# Reshaping a minibinder's interface with glycerol-3-phosphate cytidylyltransferase

The starting design is a 79-residue minibinder that lays three helices against its target, glycerol-3-phosphate cytidylyltransferase. Every structure and binding outcome described here is computed, not measured.

Target sequence: MKKVITYGTFDLLHKGHVRLLKRAKALGDHLTVCLSSDEFNAEKGKKAYTSYEDRKYILEAIKYVDEVIPETNWDQKIHDVQDRDIDVFVMGDDWKGKFDFLKDYCEVVYLPRTEGISTTKIKEDLGLTDTEDWKA

Starting design: QSYYNFSEEYKNNLRQIVRERMPKMKEAKAKGKIIEENFRRLFDEEYQSFLEMGVSEDALELDRSQILLIYEITMEVIQ

Co-folded model of the target and the binder:
Amino acid sequence: MKKVITYGTFDLLHKGHVRLLKRAKALGDHLTVCLSSDEFNAEKGKKAYTSYEDRKYILEAIKYVDEVIPETNWDQKIHDVQDRDIDVFVMGDDWKGKFDFLKDYCEVVYLPRTEGISTTKIKEDLGLTDTEDWKA
Amino acid sequence: QSYYNFSEEYKNNLRQIVRERMPKMKEAKAKGKIIEENFRRLFDEEYQSFLEMGVSEDALELDRSQILLIYEITMEVIQ
């Protein structure tokens, strides 16, 4: 069984999130999403529009997502990869290079952003854009 | 569960977010974009894609409810 992990906030679900999760799942057989807690986001100086519990519920309802665990600190990634025998670590390519220290433990993949999402301009005009969904 | 019964703490967090983004929100209001239809479009235009990608109807209803709550809080805070 090839195990995949990814990290993020996944606030205000949109097509880009779901496409990324589909592509991450396709890299293996089991996808774990490590979801930023409300407390960790606050420590990072960030606020999600939706609660951790609601973000988790939506993620668990997506057929590509096999497990959701909390992201609570900056230092857990090596432990998560080792403890779950992760074969592939995946992030969006805005983070390219930033997680290469994990290459000692697993394959590291950066996926390109989905462009041309129809709602992106509406979100930007309404002030709803959270450009840091993928910040570790 | 209580997905449509949002806590006062959750609503207060949304109010704070809207206040932090007040200049953008007032600009959007002046352009006539702060209307329920535009918030519904954020969800409606993605609905079918979400179903095809395996998101359950219950999760989609929660997502819609959250977007509409954001609209209501935005209207409360900016006027």
């Amino acid at each position: 069984m090839k195990k995949v992990i990814t990290y993020g906030t996944f606030d205000l679900l949109h097509k880009g999130h779901v496409r990324l999760l589909k592509r991450a799942k396709a890299l293996g057989d089991h996808l774990t999403v490590c979801l930023s807690s409300d407390e960790f986001n606050a420590e990072k100086g960030k606020k999600a529009y939706t609660s951790y519990e609601d973000r988790k519920y939506i993620l668990e309802a997506i057929k590509y997502v096999d497990e959701v665990i909390p992201e609570t600190n900056w230092d857990q990634k090596i432990h998560d990869v080792q403890d779950r025998d992760i074969d592939v670590f995946v992030m969006g390519d805005d983070w390219k290079g930033k997680f290469d220290f994990l290459k000692d433990y697993c394959e590291v993949v950066y996926l390109p952003r989905t462009e041309g999402i129809s709602t992106t301009k509406i979100k930007e005009d309404l002030g709803l854009t959270d450009t840091e969904d993928w910040k570790a | 569960q209580s997905y449509y019964n949002f806590s006062e703490e959750y609503k207060n967090n949304l109010r704070q977010i809207v206040r932090e983004r007040m200049p953008k929100m007032k600009e959007a209001k002046a352009k006539g974009k702060i209307i329920e239809e535009n918030f519904r479009r954020l969800f409606d235009e993605e609905y079918q894609s979400f179903l095809e990608m395996g998101v359950s109807e219950d999760a989609l209803e929660l997502d819609r409810s959250q977007i509409l709550l954001i609209y209501e809080i935005t209207m409360e805070v900016i006027q």

The binder's helix 1 runs along the target loop carrying K47, Y49 and T50. Helix 2 stretches from the target's L13–V18 segment to its S118–L128 region. Helix 3 lies against the target helix bearing D54 and I58, and reaches target L12. Each variant is made from, and compared with, the best design so far, called the template.

## Helix 1

Y10K gives a better predicted binder. The binder's tyrosine hydrogen-bonds to the backbone of target Y49 and rests against target T50. Lysine gives up both and forms a salt bridge with target D54, suggesting that a charge partner is worth more here than a ring. This variant becomes the template.

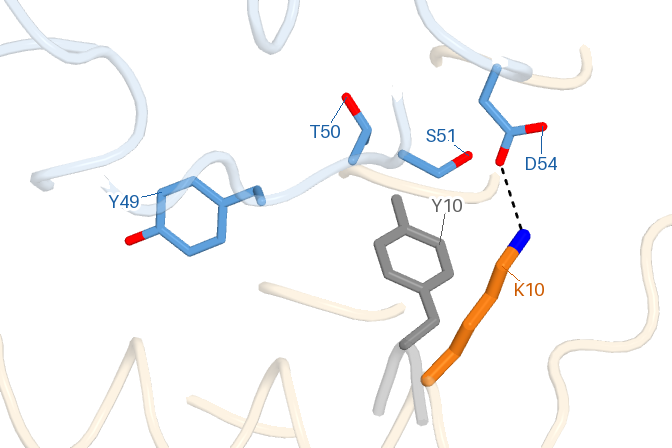
Y10K near target Y49, T50, S51 and D54, with the old side chain gray, the new one orange and target residues blue. Only one of the repeated predictions is pictured each time, with dashes for its possible hydrogen bonds; a bond that most other predictions lack is treated as absent in the text.

L14D/A28V ranks far worse and is dropped. In the template, binder L14 leans on target Y49, while binder A28 only grazes target D125 and L126. The variant cannot be placed reliably on the target, so its contacts are unknown. A charge beside the aromatic ring or crowding by valine could be responsible, but the two cannot be separated.

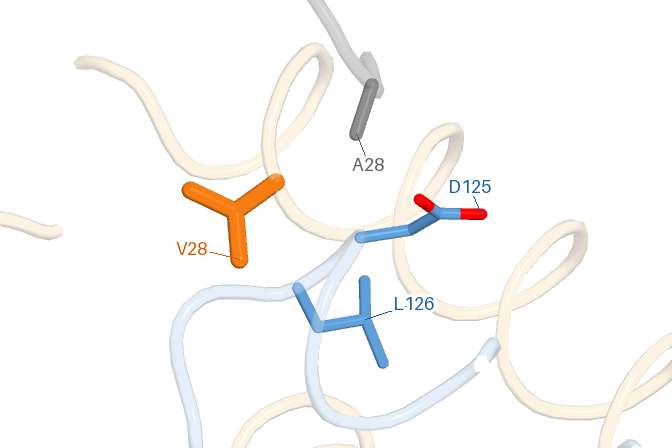
A28V beside target D125 and L126, with the variant laid onto the earlier design's pose.

## Helices 2 and 3

Q66N is predicted to bind better and is carried forward. On helix 3, both amides touch target T50 and hydrogen-bond to target D54, so the partners at this position do not explain the gain. Asparagine, one methylene shorter, may make the same bond with less flexibility to give up.

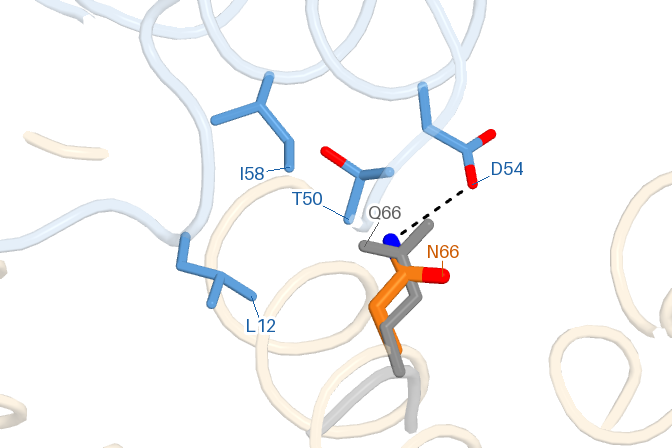
Q66N among target L12, T50, D54 and I58.

With S49Y, the ranking hardly moves, and the template keeps serine. The binder's serine just brushes target K15, whereas tyrosine lies against target K15 and V18. Other contacts come and go: binder E46 gains a salt bridge with target K123, but binder F50 loses target H14. The extra surface brings no net predicted benefit.

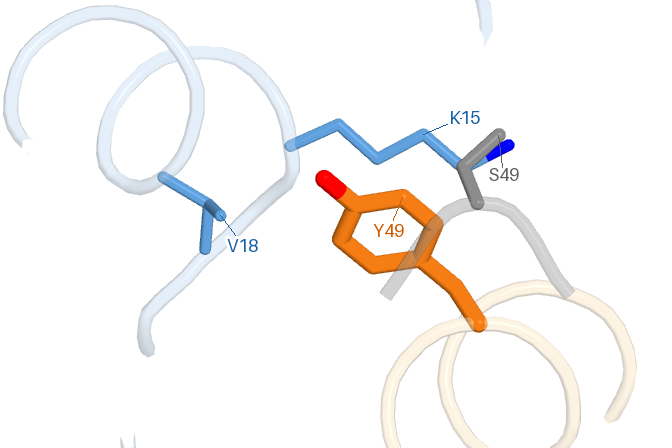
S49Y next to target K15 and V18.

I35V/D63F is a far better predicted binder and becomes the template. Binder position 35, in a loop, has no lasting target contact with either side chain. On helix 3, D63 only skims target L12, L13 and I58, while phenylalanine settles against them. Replacing a carboxylate with a ring at this hydrophobic patch is the likelier cause, although neither mutation is tested alone. Binder M25 also picks up target G127 and L128.

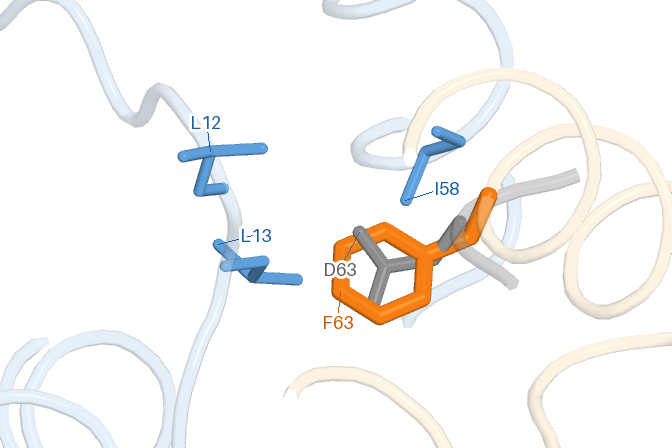
D63F at target L12, L13 and I58.

Q48E ranks about the same and is not kept. Neither side chain at this helix 2 position engages the target steadily, so the added charge has no evident partner to attract or repel.

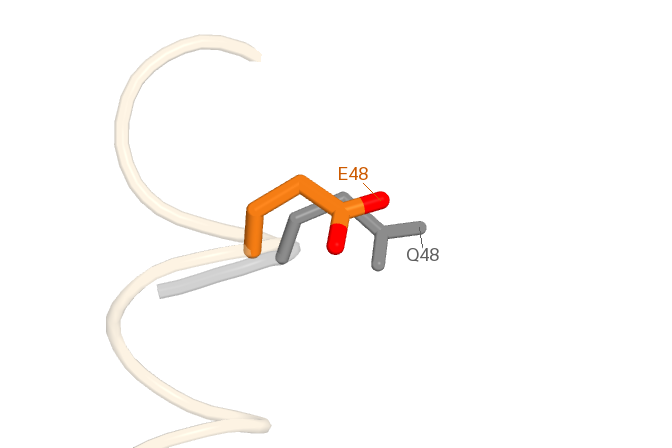
Q48E, with no target residue close enough to be drawn.

T74I leaves predicted binding essentially unchanged, so threonine stays. The threonine on helix 3 has no stable target contact, and isoleucine reaches only the edge of target L128. Such a glancing approach probably buries too little surface to matter.

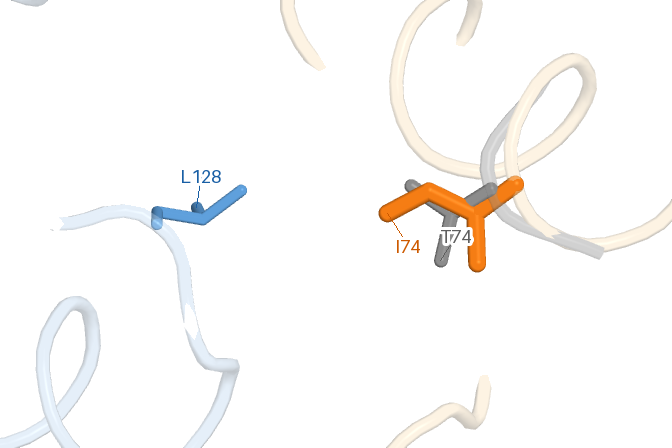
T74I near target L128.

E46H/F63L is a poorer predicted binder, and the template stands. Binder E46 touches target H14 and T119, hydrogen-bonds to T119 and the K15 backbone, and forms a salt bridge with K15. Histidine lies against target H14 and K15 but makes none of those polar links. Leucine at binder position 63 keeps target L12 and I58 but loses L13. Either loss could account for the decline.

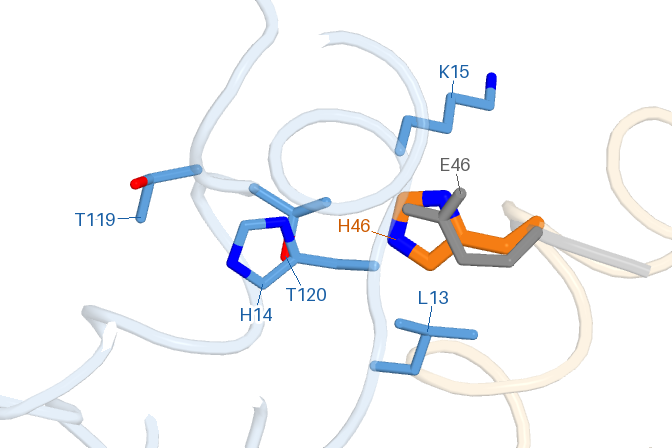
E46H among target L13, H14, K15, T119 and T120.

For Y71F, the prediction is level with the template, which retains tyrosine. Neither ring on helix 3 makes a persistent target contact, so the hydroxyl appears to contribute little to the interface.

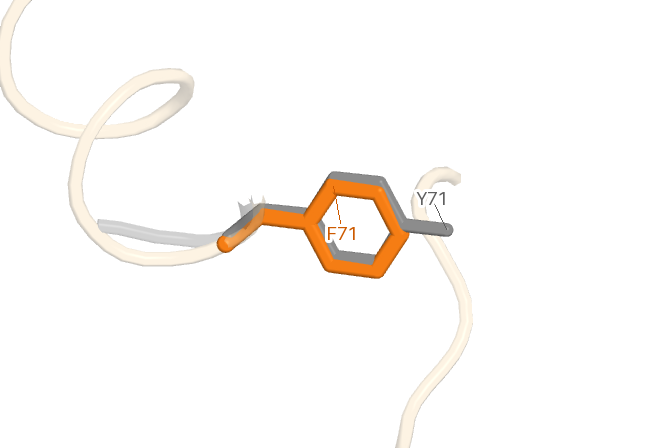
Y71F, with no target residue near enough to be shown.

## Around target D54

K10Y ranks far worse and is discarded. The restored tyrosine touches target S51 and hydrogen-bonds to its backbone and to target D54, but the salt bridge is gone. As with the earlier swap in the opposite direction, lysine comes out ahead, suggesting that a neutral hydrogen bond to D54 cannot replace a positive charge.

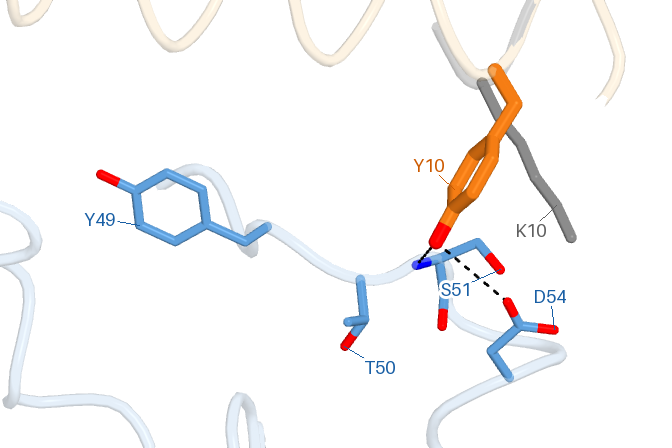
K10Y beside target Y49, T50, S51 and D54.

R41Y/L62M is predicted to bind far worse and is set aside. On helix 2, arginine rests on target I122, and tyrosine adds T119. On helix 3, leucine covers target D54, Y57 and I58, whereas methionine loses I58. Poorer filling of that site may matter, as may removing the arginine's charge, but the blame cannot be assigned.

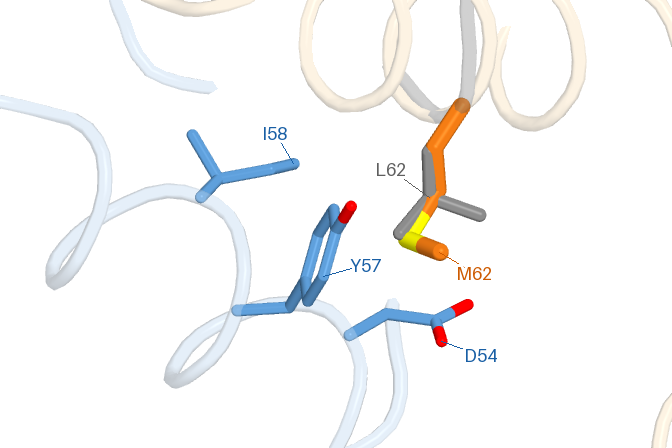
L62M against target D54, Y57 and I58.

K10F/K24R makes a much poorer predicted binder, so both lysines remain. Phenylalanine lies against target T50 and S51 and cannot form the salt bridge with D54. Binder K24 scarcely reaches target G127, while arginine hydrogen-bonds to target T129 and pairs with D130. These new links do not rescue the variant. The result fits a need for charge at position 10, though it leaves the effect of K24R alone unknown.

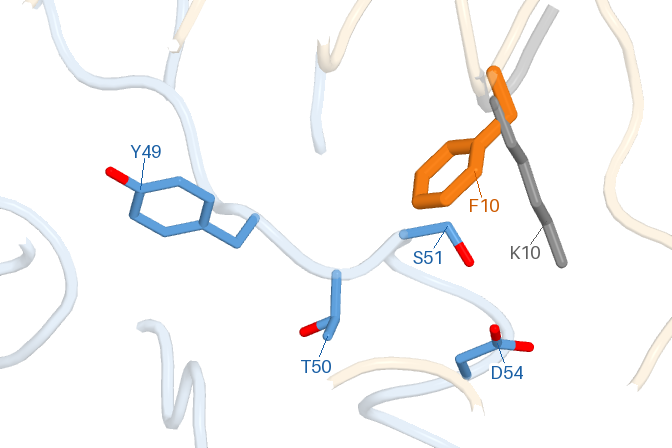
K10F near target Y49, T50, S51 and D54.

## The target's L12–K15 stretch and Y57

E46W ranks far worse, and glutamate is retained. Tryptophan spreads over target L13, H14 and K15 and hydrogen-bonds to the L13 backbone. It forfeits the salt bridge with target K15 and the hydrogen bonds to the K15 backbone and T119. A large ring seems a poor substitute for a carboxylate that satisfies these polar groups.

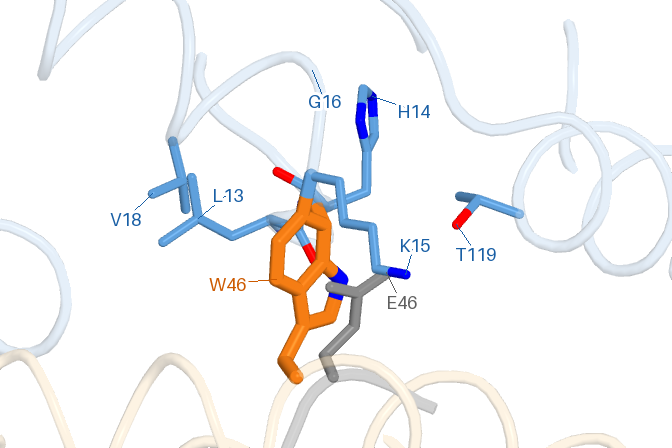
E46W among target L13, H14, K15, G16, V18 and T119.

D58N is predicted to bind about as well as the template and is not adopted. Aspartate and asparagine on helix 3 both rest against target Y57. Their shapes are similar, so this contact seems not to depend on charge.

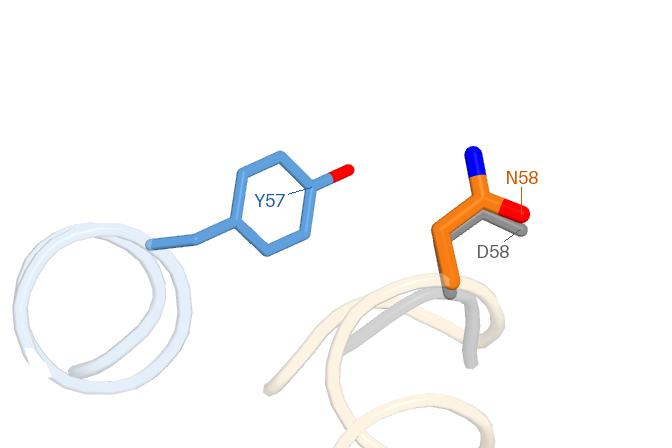
D58N beside target Y57.

With E46Y, the design is a far poorer predicted binder, and the template is unchanged. Tyrosine touches target L13, H14 and T119 and hydrogen-bonds to the L12 backbone, but loses glutamate's polar links to K15 and T119. Every replacement tried at binder position 46 gives up those links, which points to them as the reason glutamate is favored.

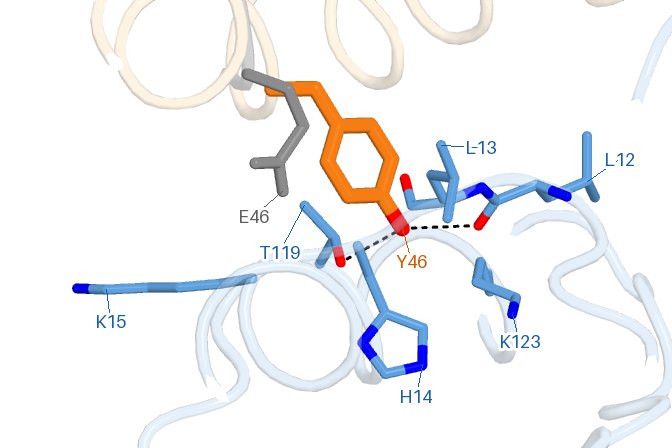
E46Y among target L12, L13, H14, K15, T119 and K123.

A59I is predicted to bind far worse and is rejected. The binder's alanine touches target Y57, and isoleucine extends to I58 and A61 as well. However, binder V55 loses target A61, and binder D58 loses target Y57. The branched side chain may push its neighbors away from a surface that already fits closely.

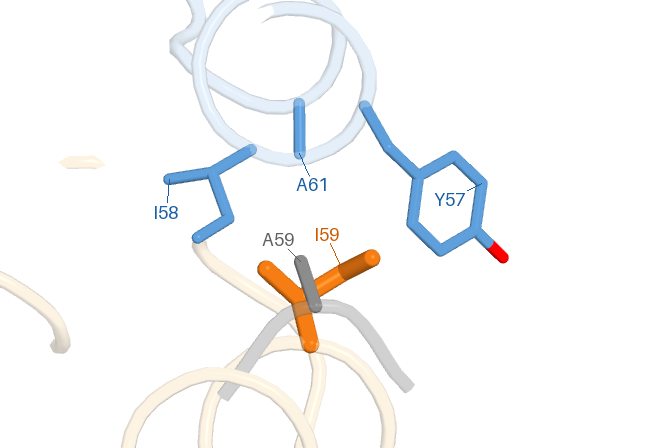
A59I against target Y57, I58 and A61.

Q16E/D58V ranks far worse and goes no further. Binder Q16 has a marginal contact with target K47, and glutamate forms no steady one despite the complementary charge. Valine at binder position 58 touches target Y57, just as aspartate does. Contacts with target L126, G127 and L128 disappear elsewhere, but the local changes do not explain the size of the drop or single out either mutation.

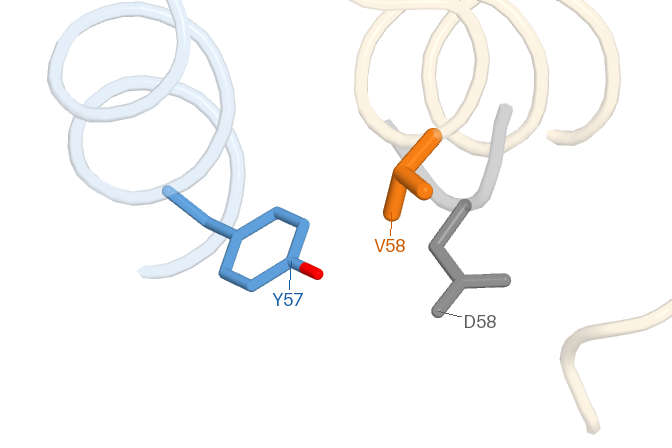
D58V next to target Y57.

## The N-terminal loop and the far end of helix 1

F6L is a far poorer predicted binder, so phenylalanine stays. This loop residue makes only slight contact with target D54, yet the leucine variant yields no trustworthy placement on the target. The contacts do not explain this, though the ring might support the binder's own structure.

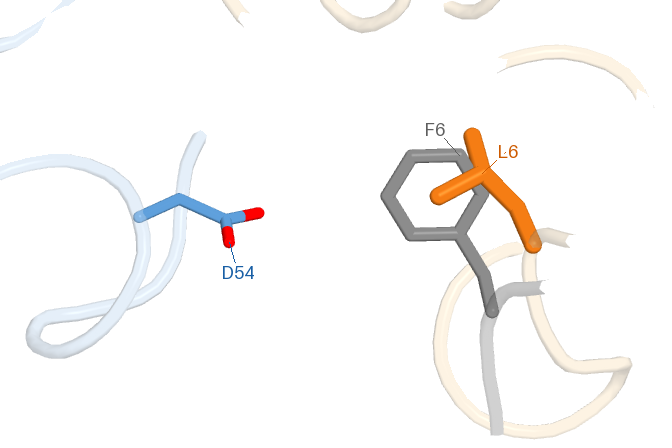
F6L near target D54.

A28Q ranks far worse and is not carried forward. The binder's alanine now sits against target L126, whereas glutamine finds no stable partner. Binder I34 also loses target L126, and binder E46 loses its salt bridge with target K15. A longer polar side chain may disturb a close hydrophobic fit, an inference compatible with the earlier variant containing A28V.

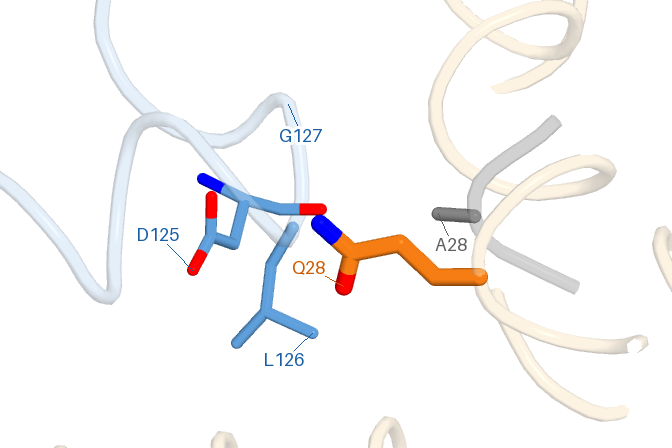
A28Q beside target D125, L126 and G127.

## What the target wants from a binder

The best design carries Y10K/I35V/D63F/Q66N. It ranks far better than the starting design, and its interface is predicted with confidence.

Final design: QSYYNFSEEKKNNLRQIVRERMPKMKEAKAKGKIVEENFRRLFDEEYQSFLEMGVSEDALELFRSNILLIYEITMEVIQ

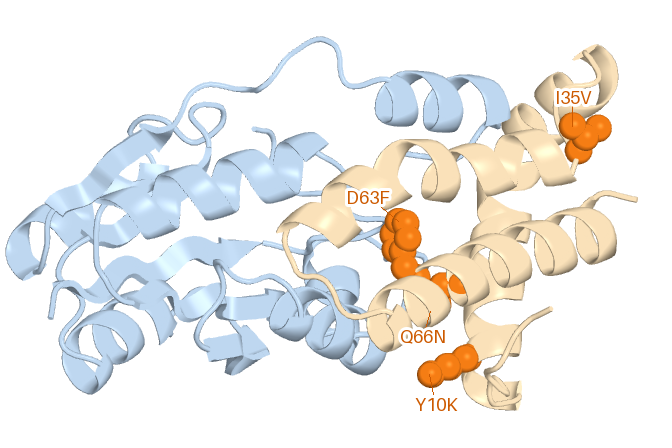
The whole final complex, with the target pale blue, the binder pale orange and the side chains that differ from the start shown as orange spheres.

The predictions favor well-matched polar groups at two sites. Target D54 is best served by lysine at binder position 10 and the short amide of asparagine at 66. Target K15 and T119 call for glutamate at binder position 46.

Hydrophobic side chains carry much of the rest. Binder F63 covers target L12, L13 and I58, with L62 alongside on Y57 and I58, although the support for both comes from paired mutations. In the final model, binder L14, I17 and I70 surround target Y49, F50 and M53 meet target V18, and F39 and L42 lie along the target's I122–L126 stretch. Most of these are not tested by mutation.

The predictions argue against aromatic rings at binder positions 10 and 46, against replacing the small alanines at 28 and 59 with the larger side chains tried, and against exchanging F6 for leucine. The changes tried at peripheral positions 48, 49, 71 and 74 make little difference. On this target, the models favor matching charge and size to each site over simply adding contact surface.